# Designing an antibody Fv against a Reinekea chemotaxis protein

The target is a chemotaxis signal transduction protein from Reinekea.

Target sequence: MTTTTLWRVELDRPLALLEPSVVELVTDGKELRVPYCQTVLQSLLWWRGQWIPVLRTTGHSPTLLVMRALNRPDCPYIALAMAKAPQRCTVTDRAFAPALPLDAADAQSPWHQCALSAVDIESRIVPIIDPALCLNEAFLEGLVTA

Starting design, numbered sequentially along the heavy (H:) and light (L:) chains: VH: QVQLQESGPGLVKPSETLSLTCTVSGFSLEDSLVHWVRQAPGKGLEWLGVILNGELTQYNTPFTSRLTISVDTSKNQFSLKLSSVTAADTAVYYCARMSGWSLGHWGQGTLVTVSS VL: EIVLTQSPDFQSVTPKEKVTITCRASQSVDEWLHWYQQKPDQSPKLLIKHADELESGIPSRFSGSGSGTDFTLTINSLEAEDAATYYCQQSYDWIYTFGQGTKLEIK

Structure prediction before any mutation:
């Protein structure tokens, strides 16, 4: 029986990240506030010699998770603001959704727009987020209106 | 403990709308898949659709024009509406919660008869 | 649409004997095939998930096997309470389907 390690992140709902997407947890990092049309992308984090975008859905979260956006060379890293540290989980292959990614035509949650798939963790359906999709305009606009 | 209980009118006239509710407890409505399945008397099981609140709704192809599945989290209820019913819609209707990508928890079912 | 065809439709069986029910899918569903038992006037009950994984609380006389298109439910030593209708169901596609059912009766 094959197992896979992933990280659970608790924001407005539980989310999951695959192990390669998780790089570093930063507390009290140097942030630069920038003017931007969307309230969730209002700052940059100074990290390892570069400014990377910070995705912040709730105010005053001191902890930033640096994520790797695979296949996005123009912005290979994105920071996600969170109130709680991410938790490492191990699941079996049978925990993953068996079919192609869900069509979210009637979906009310914007997180589905940046999901690779879904996973069942403790009987809860948790989207697996692709950081490379987290800067897409449709997703970001969905977060602002949510 | 996970519980699901269907309720509905029992009798519906042809051409009207069948409305059912599934009252649930023991699990989070926001991130659970809930399915509706029906069974005509003496017949097999027929999948109708699934809902994940805030994420998606998917209907079986023959029902896409007539079926609406929804959720009201303040009442712990899932709802099904089937419009323009005929005698062919007479069945026991079940709601079921998916866990581990299989239907592990079922309600007791409620019979709906479509008759003049 | 993925069609599931069960065999046999009906079987009358002597207690203590081994019973085998098959389910064939019109296309591969990998391991995403589940088995349910339904007794008269009751809701379906999950027996086997993912082709071969016994659900908690189900007696060990039940077992499942197969992958792809051909699947089998086995009851090793039939008990009287096993008289029921058995259904396979696939969750490979988002349009889920059930087999037509196999009714077992006790002689």
């Amino acid at each position: 029986m094959t197992t896979t390690t992933l990280w659970r992140v608790e924001l407005d709902r539980p989310l999951a990240l695959l192990e390669p997407s998780v790089v570093e947890l930063v507390t009290d990092g140097k942030e630069l506030r920038v003017p931007y049309c969307q309230t969730v992308l209002q700052s940059l984090l100074w990290w390892r010699g570069q400014w990377i975008p910070v995705l912040r859905t709730t105010g005053h979260s001191p902890t930033l998770l640096v994520m790797r956006a695979l296949n996005r060379p123009d912005c290979p890293y994105i920071a996600l603001a969170m109130a709680k540290a991410p938790q490492r989980c191990t699941v079996t292959d049978r925990a993953f959704a068996p079919a192609l990614p869900l069509d979210a035509a009637d979906a009310q949650s914007p997180w589905h727009q940046c999901a690779l798939s879904a996973v069942d963790i403790e009987s809860r359906i948790v989207p697996i987020i692709d950081p490379a999709l987290c800067l897409n305009e449709a997703f970001l606009e969905g977060l602002v209106t949510a | 403990q996970v519980q699901l209980q269907e309720s509905g009118p029992g009798l519906v006239k042809p051409s009207e709308t069948l409305s059912l509710t599934c009252t649930v407890s023991g699990f989070s409505l926001e991130d659970s898949l809930v399915h509706w399945v029906r069974q005509a008397p003496g017949k097999g099981l027929e999948w109708l659709g699934v809902i994940l609140n805030g994420e998606l709704t998917q209907y079986n192809t023959p029902f896409t024009s007539r079926l609406t599945i929804s959720v009201d989290t303040s009442k712990n209820q899932f709802s099904l509406k089937l419009s323009s019913v005929t005698a062919a819609d007479t069945a026991v209707y079940y709601c079921a919660r998916m866990s581990g990508w299989s239907l592990g928890h079922w309600g007791q079912g409620t019979l709906v008869t479509v008759s003049s | 649409e993925i069609v599931l065809t069960q065999s046999p439709d009906f079987q009358s069986v002597t207690p203590k004997e081994k019973v085998t029910i098959t389910c064939r899918a019109s296309q591969s569903v990998d391991e995403w095939l589940h088995w349910y038992q339904q007794k008269p006037d009751q809701s379906p009950k999950l027996l086997i998930k993912h082709a071969d994984e016994l659900e908690s609380g189900i007696p060990s006389r039940f077992s499942g096997s197969g992958s792809g298109t051909d699947f089998t439910l086995t009851i090793n030593s039939l008990e009287a309470e096993d008289a029921a209708t058995y259904y396979c169901q696939q969750s490979y596609d988002w349009i889920y389907t059930f087999g037509q059912g196999t009714k077992l009766e006790i002689k």

All structures and outcomes here are computed predictions, plausible but untested by experiment.

## Around heavy CDR3

Problem: What happens on changing H:glycine 100 to serine and, in light CDR1, L:glutamate 31 to aspartate?

Solution: The calculation disfavors the pair. Serine restricts the backbone and aspartate shortens an acid, but neither this design nor the starting parent docks reliably, so contacts cannot explain the result.

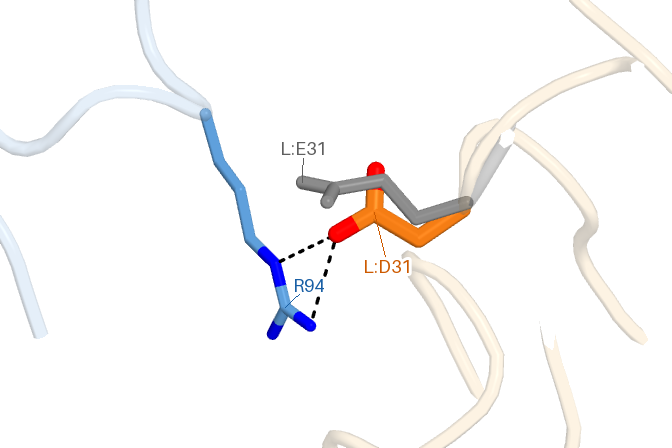
L:glutamate 31 to aspartate is shown near target Arg94, with the old side chain gray, the new one orange and the target blue. In every panel, a dashed line is a polar contact in that particular model; some don't hold up in repeat predictions, and the text doesn't count them.

Problem: How about H:arginine 97 to lysine with H:tryptophan 101 to glycine?

Solution: This is predicted to be deleterious. Lysine keeps the charge, while glycine gives up a broad aromatic surface. The binder's placement remains uncertain.

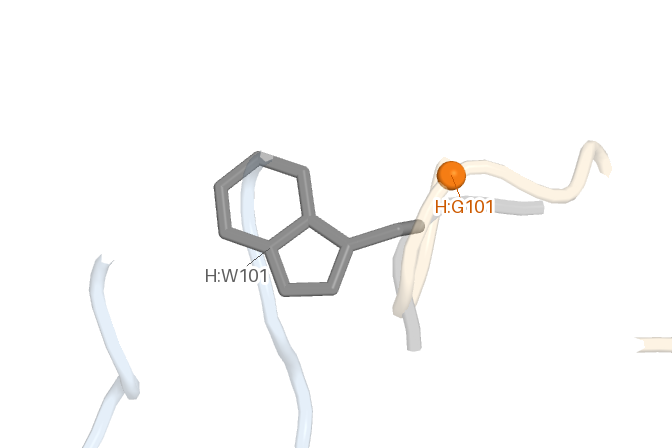
H:tryptophan 101 to glycine is overlaid on the new pose, with no target residue near enough to draw.

Problem: What if we change H:glycine 100 to tyrosine and H:tryptophan 101 to methionine?

Solution: The design is disfavored. Aromatic bulk moves one position along the loop, and no dependable pose emerges.

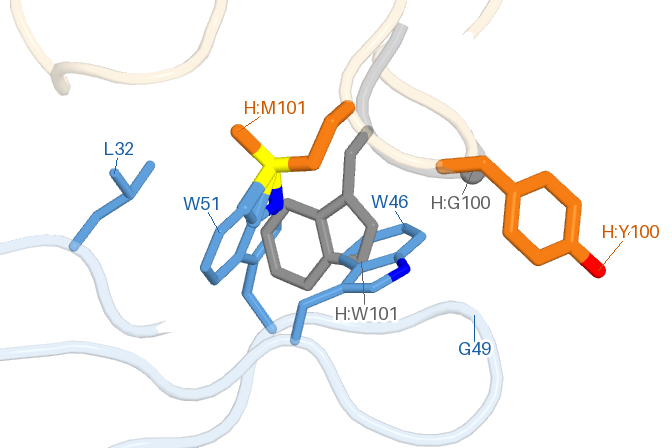
H:glycine 100 to tyrosine and H:tryptophan 101 to methionine are overlaid near target Leu32, Trp46, Gly49 and Trp51.

## Heavy CDR2 and neighboring loops

Problem: How does H:glutamate 55 to histidine, in CDR2, fare with H:glycine 100 to asparagine?

Solution: The predicted effect is deleterious. An acid and a flexible glycine are lost, but the geometry is too doubtful to say which matters.

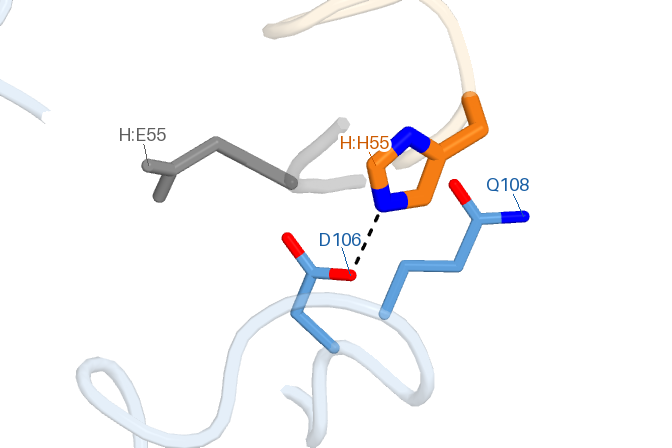
H:glutamate 55 to histidine is overlaid near target Asp106 and Gln108.

Problem: What follows from H:leucine 52 to valine plus L:glutamate 31 to aspartate?

Solution: The calculation prefers the parent. Both side chains shorten while keeping their chemistry, and docking stays unresolved.

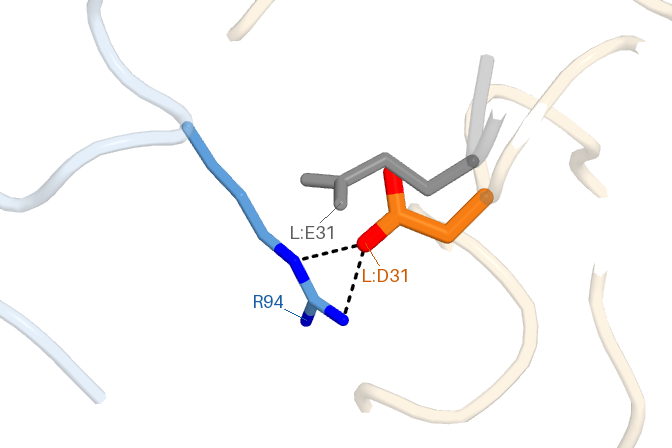
L:glutamate 31 to aspartate appears beside target Arg94.

Problem: And H:leucine 33 to isoleucine, in CDR1, with H:arginine 97 to alanine?

Solution: These replacements are disfavored. One moves a branch toward the backbone and the other removes a charge, with no trustworthy contacts to interpret.

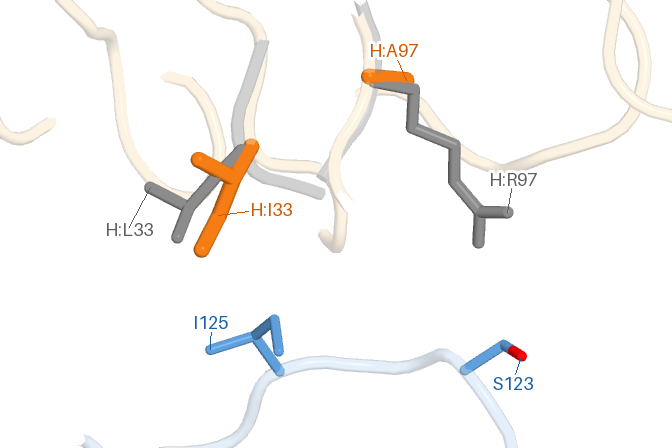
H:leucine 33 to isoleucine and H:arginine 97 to alanine appear with target Ser123 and Ile125.

Problem: Does H:leucine 56 to asparagine with L:glutamate 31 to aspartate help or hurt?

Solution: It is predicted to be deleterious. A hydrophobic side chain turns polar, and the pose stays unsettled. The recurring aspartate always has a companion replacement, so its own effect is unknown.

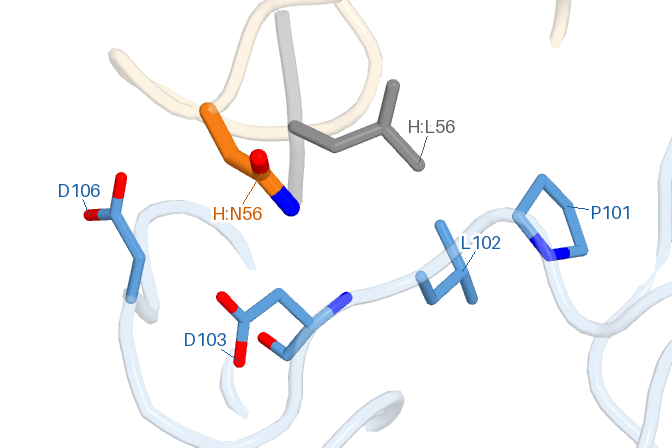
H:leucine 56 to asparagine is overlaid near target Pro101, Leu102, Asp103 and Asp106.

## Light CDR2 and CDR3

Problem: What comes of H:serine 99 to isoleucine with, in light CDR2, L:glutamate 53 to proline?

Solution: The pair is disfavored by the calculation. Both positions lose side-chain hydrogen bonding, though no partners can be reliably assigned.

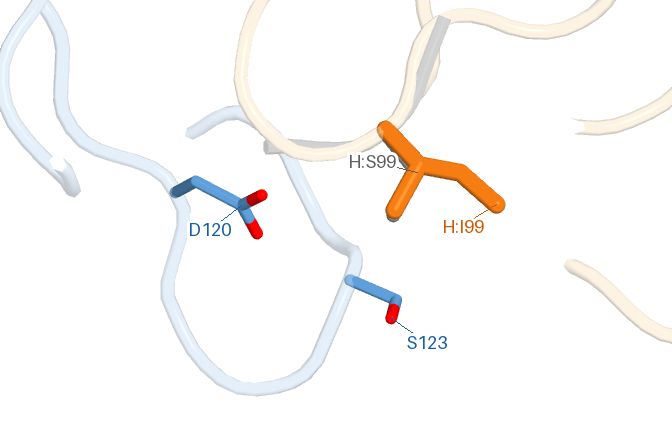
H:serine 99 to isoleucine appears with target Asp120 and Ser123.

Problem: How do L:histidine 50 to glutamate, in CDR2, and L:tryptophan 94 to isoleucine, in CDR3, perform?

Solution: They are predicted to be deleterious. The light chain trades rings for an acid and a smaller hydrophobe without finding a definite placement.

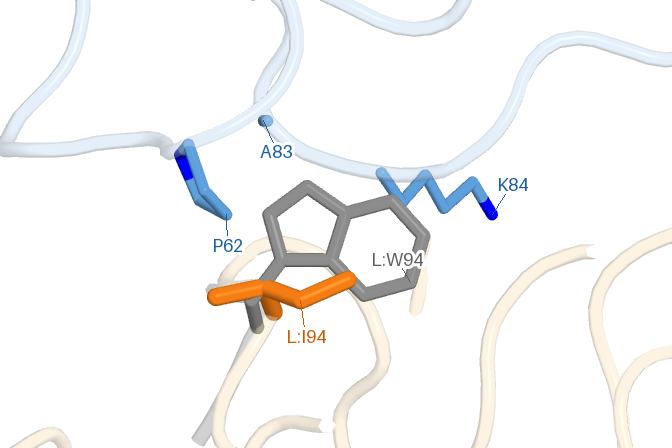
L:tryptophan 94 to isoleucine is overlaid near target Pro62, Ala83 and Lys84.

Problem: What about L:tryptophan 94 to leucine with H:leucine 52 to proline?

Solution: This design is also disfavored. Lost aromatic surface or a constrained heavy CDR2 might contribute, but the uncertain pose cannot tell us.

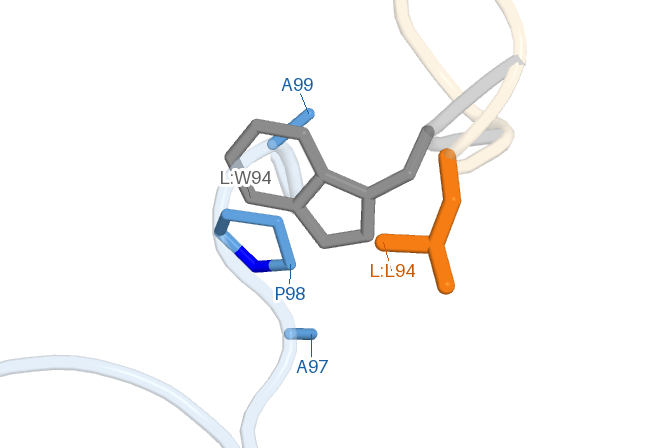
L:tryptophan 94 to leucine is overlaid near target Ala97, Pro98 and Ala99.

## Across the heavy-chain loops

Problem: What do H:glycine 54 to proline and H:glutamate 55 to valine do?

Solution: Their computed effect is deleterious, so the starting design remains the parent. CDR2 presumably stiffens as it loses a charge, and docking is still ambiguous.

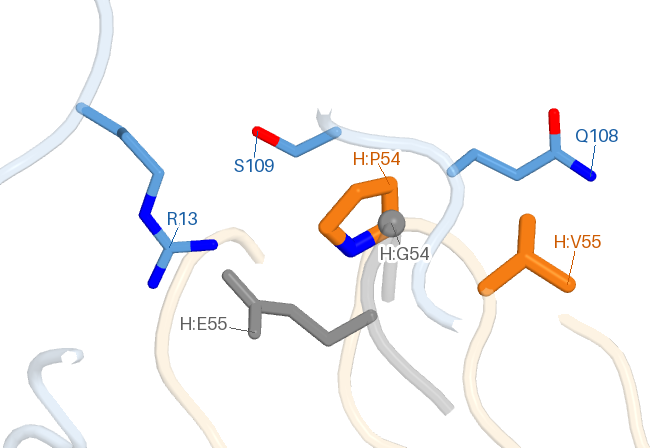
H:glycine 54 to proline and H:glutamate 55 to valine are overlaid near target Arg13, Gln108 and Ser109.

Problem: What happens with H:glutamate 30 to isoleucine and H:leucine 33 to methionine, both in CDR1?

Solution: The calculation strongly favors this design, which becomes the parent. In a now well-defined pose, H:Ile30 rests against target Pro14 and H:Met33 against target Ile125. Matching nonpolar surfaces plausibly helps, though neither replacement can take the credit alone.

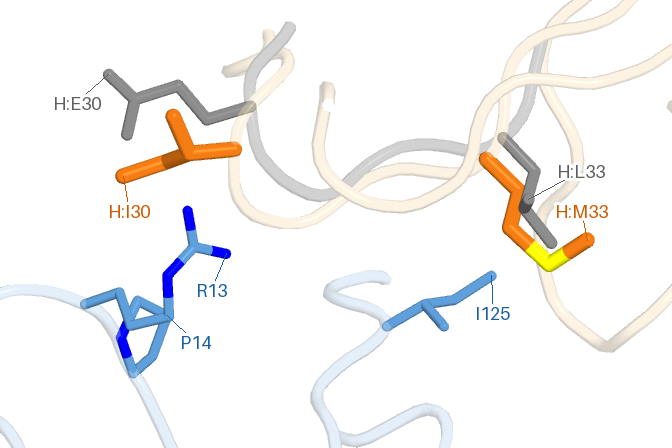
H:glutamate 30 to isoleucine and H:leucine 33 to methionine appear with target Arg13, Pro14 and Ile125.

Problem: How does this parent respond to H:leucine 52 to serine and H:tryptophan 101 to methionine?

Solution: The change is predicted to be highly deleterious, and the defined pose disappears. In the parent, H:Leu52 touches target Leu102. H:Trp101 lies against target Ala95 through Pro98, Ala118, Val119 and Ile125, and hydrogen-bonds to the Ala95 backbone. Methionine offers neither the flat ring nor its donor, and serine is small and polar, so both replacements may contribute.

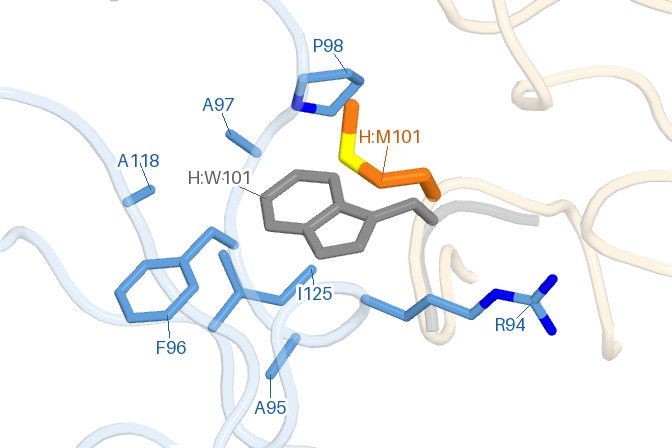
H:tryptophan 101 to methionine is overlaid on the parent's pose among target Arg94 through Pro98, Ala118 and Ile125.

## Facing target Arg94 and Ile125

Problem: What results from H:arginine 97 to proline with L:glutamate 31 to isoleucine?

Solution: The design is disfavored, and the parent stays. H:Arg97 hydrogen-bonds to the backbone of target Ser123, whereas proline makes no consistent contact. L:Ile31 still touches target Arg94 but cannot form glutamate's salt bridge. H:Met33 also loses its packing with target Ile125. These losses apparently outweigh new packing of H:Leu52 with target Ile125 and H:Trp101 with target Asp120.

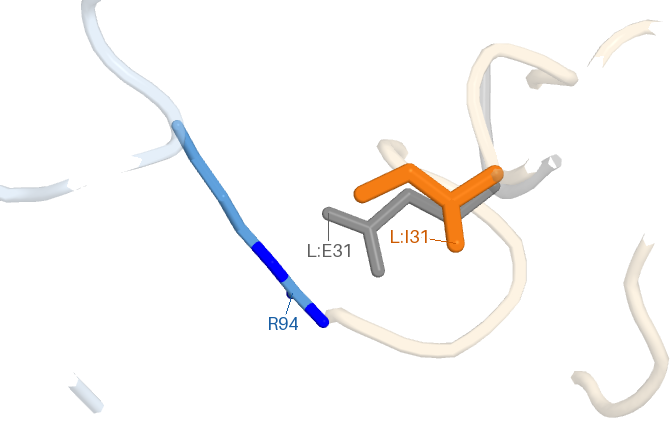
L:glutamate 31 to isoleucine appears beside target Arg94.

Problem: What results from H:methionine 33 to glycine with H:leucine 52 to valine?

Solution: This is predicted to be beneficial, and both replacements carry forward. H:Gly33 only grazes target Ile125, but H:Val52 reaches it while keeping leucine's contact with target Leu102. H:Asn53 and H:Met98 also meet target Ile125, suggesting that smaller residues let their neighbors close in. H:Glu55 loses a salt bridge to target Arg13 and takes over target Ala107 from H:Leu56. The same valine appears in an earlier disfavored pair, so context may matter.

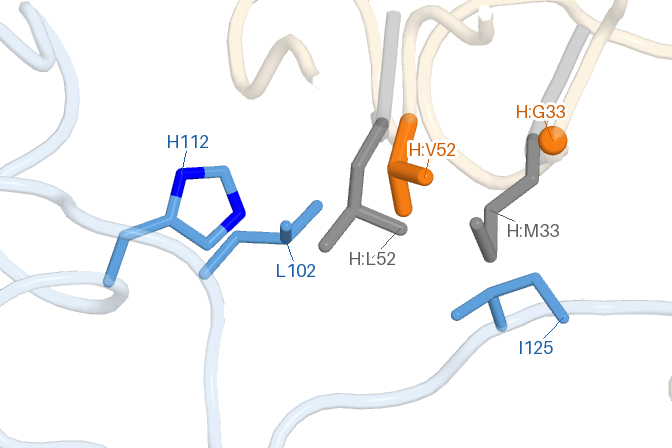
H:methionine 33 to glycine and H:leucine 52 to valine appear with target Leu102, His112 and Ile125.

## Facing target Leu102 through His112

Problem: Where do H:serine 32 to glycine and H:leucine 56 to histidine lead?

Solution: They are strongly disfavored and are not kept. Either residue at H:32 merely brushes target Ser123 and Ile125. H:His56 retains leucine's contacts with target Leu102 and His112, exchanging Ala104 for Ala107. The cost may lie elsewhere: the H:Ile30 backbone loses its hydrogen bond to target Arg13. H:Glu55 regains its salt bridge to that arginine, but loses packing with target Ala107 and a hydrogen bond to the target's Gln108 backbone.

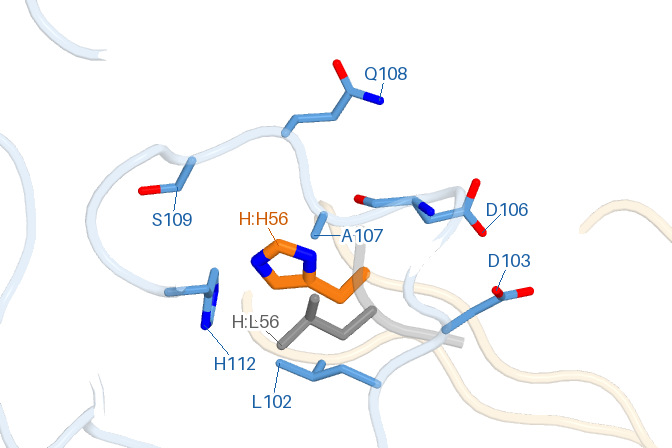
H:leucine 56 to histidine appears among target Leu102, Asp103, Asp106 through Ser109, and His112.

Problem: How do H:glutamate 55 to valine and L:glutamate 31 to aspartate fare?

Solution: The calculation disfavors them, leaving the parent in place. L:Asp31 preserves the salt bridge to target Arg94. Valine, however, cannot make H:Glu55's hydrogen bonds to target His112 and the Gln108 and Ser109 backbones, and instead lies against target Arg13, Trp111, His112 and Pro127. The pose shifts. Despite some new packing, H:Val52 leaves target Leu102, and H:Ile30 and H:Asn53 lose hydrogen bonds. The disrupted polar network is a likely cause.

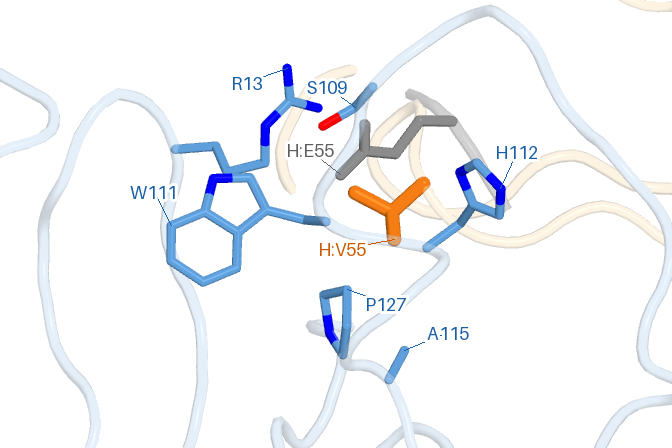
H:glutamate 55 to valine is overlaid near target Arg13, Ser109, Trp111, His112, Ala115 and Pro127.

## The whole interface

The best design in the series carries H:Ile30, H:Gly33 and H:Val52. It is strongly favored over the start, and its interface is confidently predicted.

Final sequence: VH: QVQLQESGPGLVKPSETLSLTCTVSGFSLIDSGVHWVRQAPGKGLEWLGVIVNGELTQYNTPFTSRLTISVDTSKNQFSLKLSSVTAADTAVYYCARMSGWSLGHWGQGTLVTVSS VL: EIVLTQSPDFQSVTPKEKVTITCRASQSVDEWLHWYQQKPDQSPKLLIKHADELESGIPSRFSGSGSGTDFTLTINSLEAEDAATYYCQQSYDWIYTFGQGTKLEIK

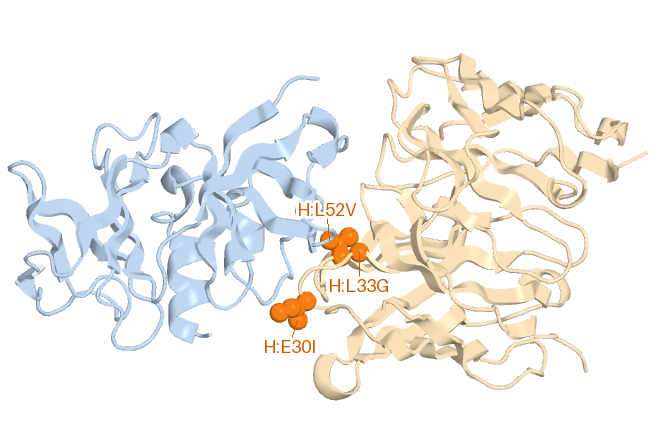
The final complex shows the target in pale blue, the binder in pale orange and the side chains that differ from the start as orange spheres.

What does this target want? The predictions favor a large aromatic with a hydrogen-bond donor, H:Trp101, against target Ala95 through Pro98. Around target Ile125 they favor the compact pairing of H:Gly33 and H:Val52, while H:Leu56 and L:Trp94 add hydrophobic cover for target Leu102. H:Ile30 belongs to both favored designs, although its final contact is through its backbone.

Polar groups complete the modelled site. L:Glu31, L:Asp52 and L:Glu53 form salt bridges with target Arg94, as H:Asp31 does with target Arg124. H:Glu55 hydrogen-bonds to target Gln108, Ser109 and His112, while H:Arg97 and H:Ser99 engage target Ser123.

The predictions argue against shrinking H:Trp101 or L:Trp94, enlarging H:Gly100, making H:52 or H:56 polar, or replacing H:Glu55, H:Arg97 or L:Glu31. Since every replacement is tested in a pair, each of these single-position preferences remains an inference.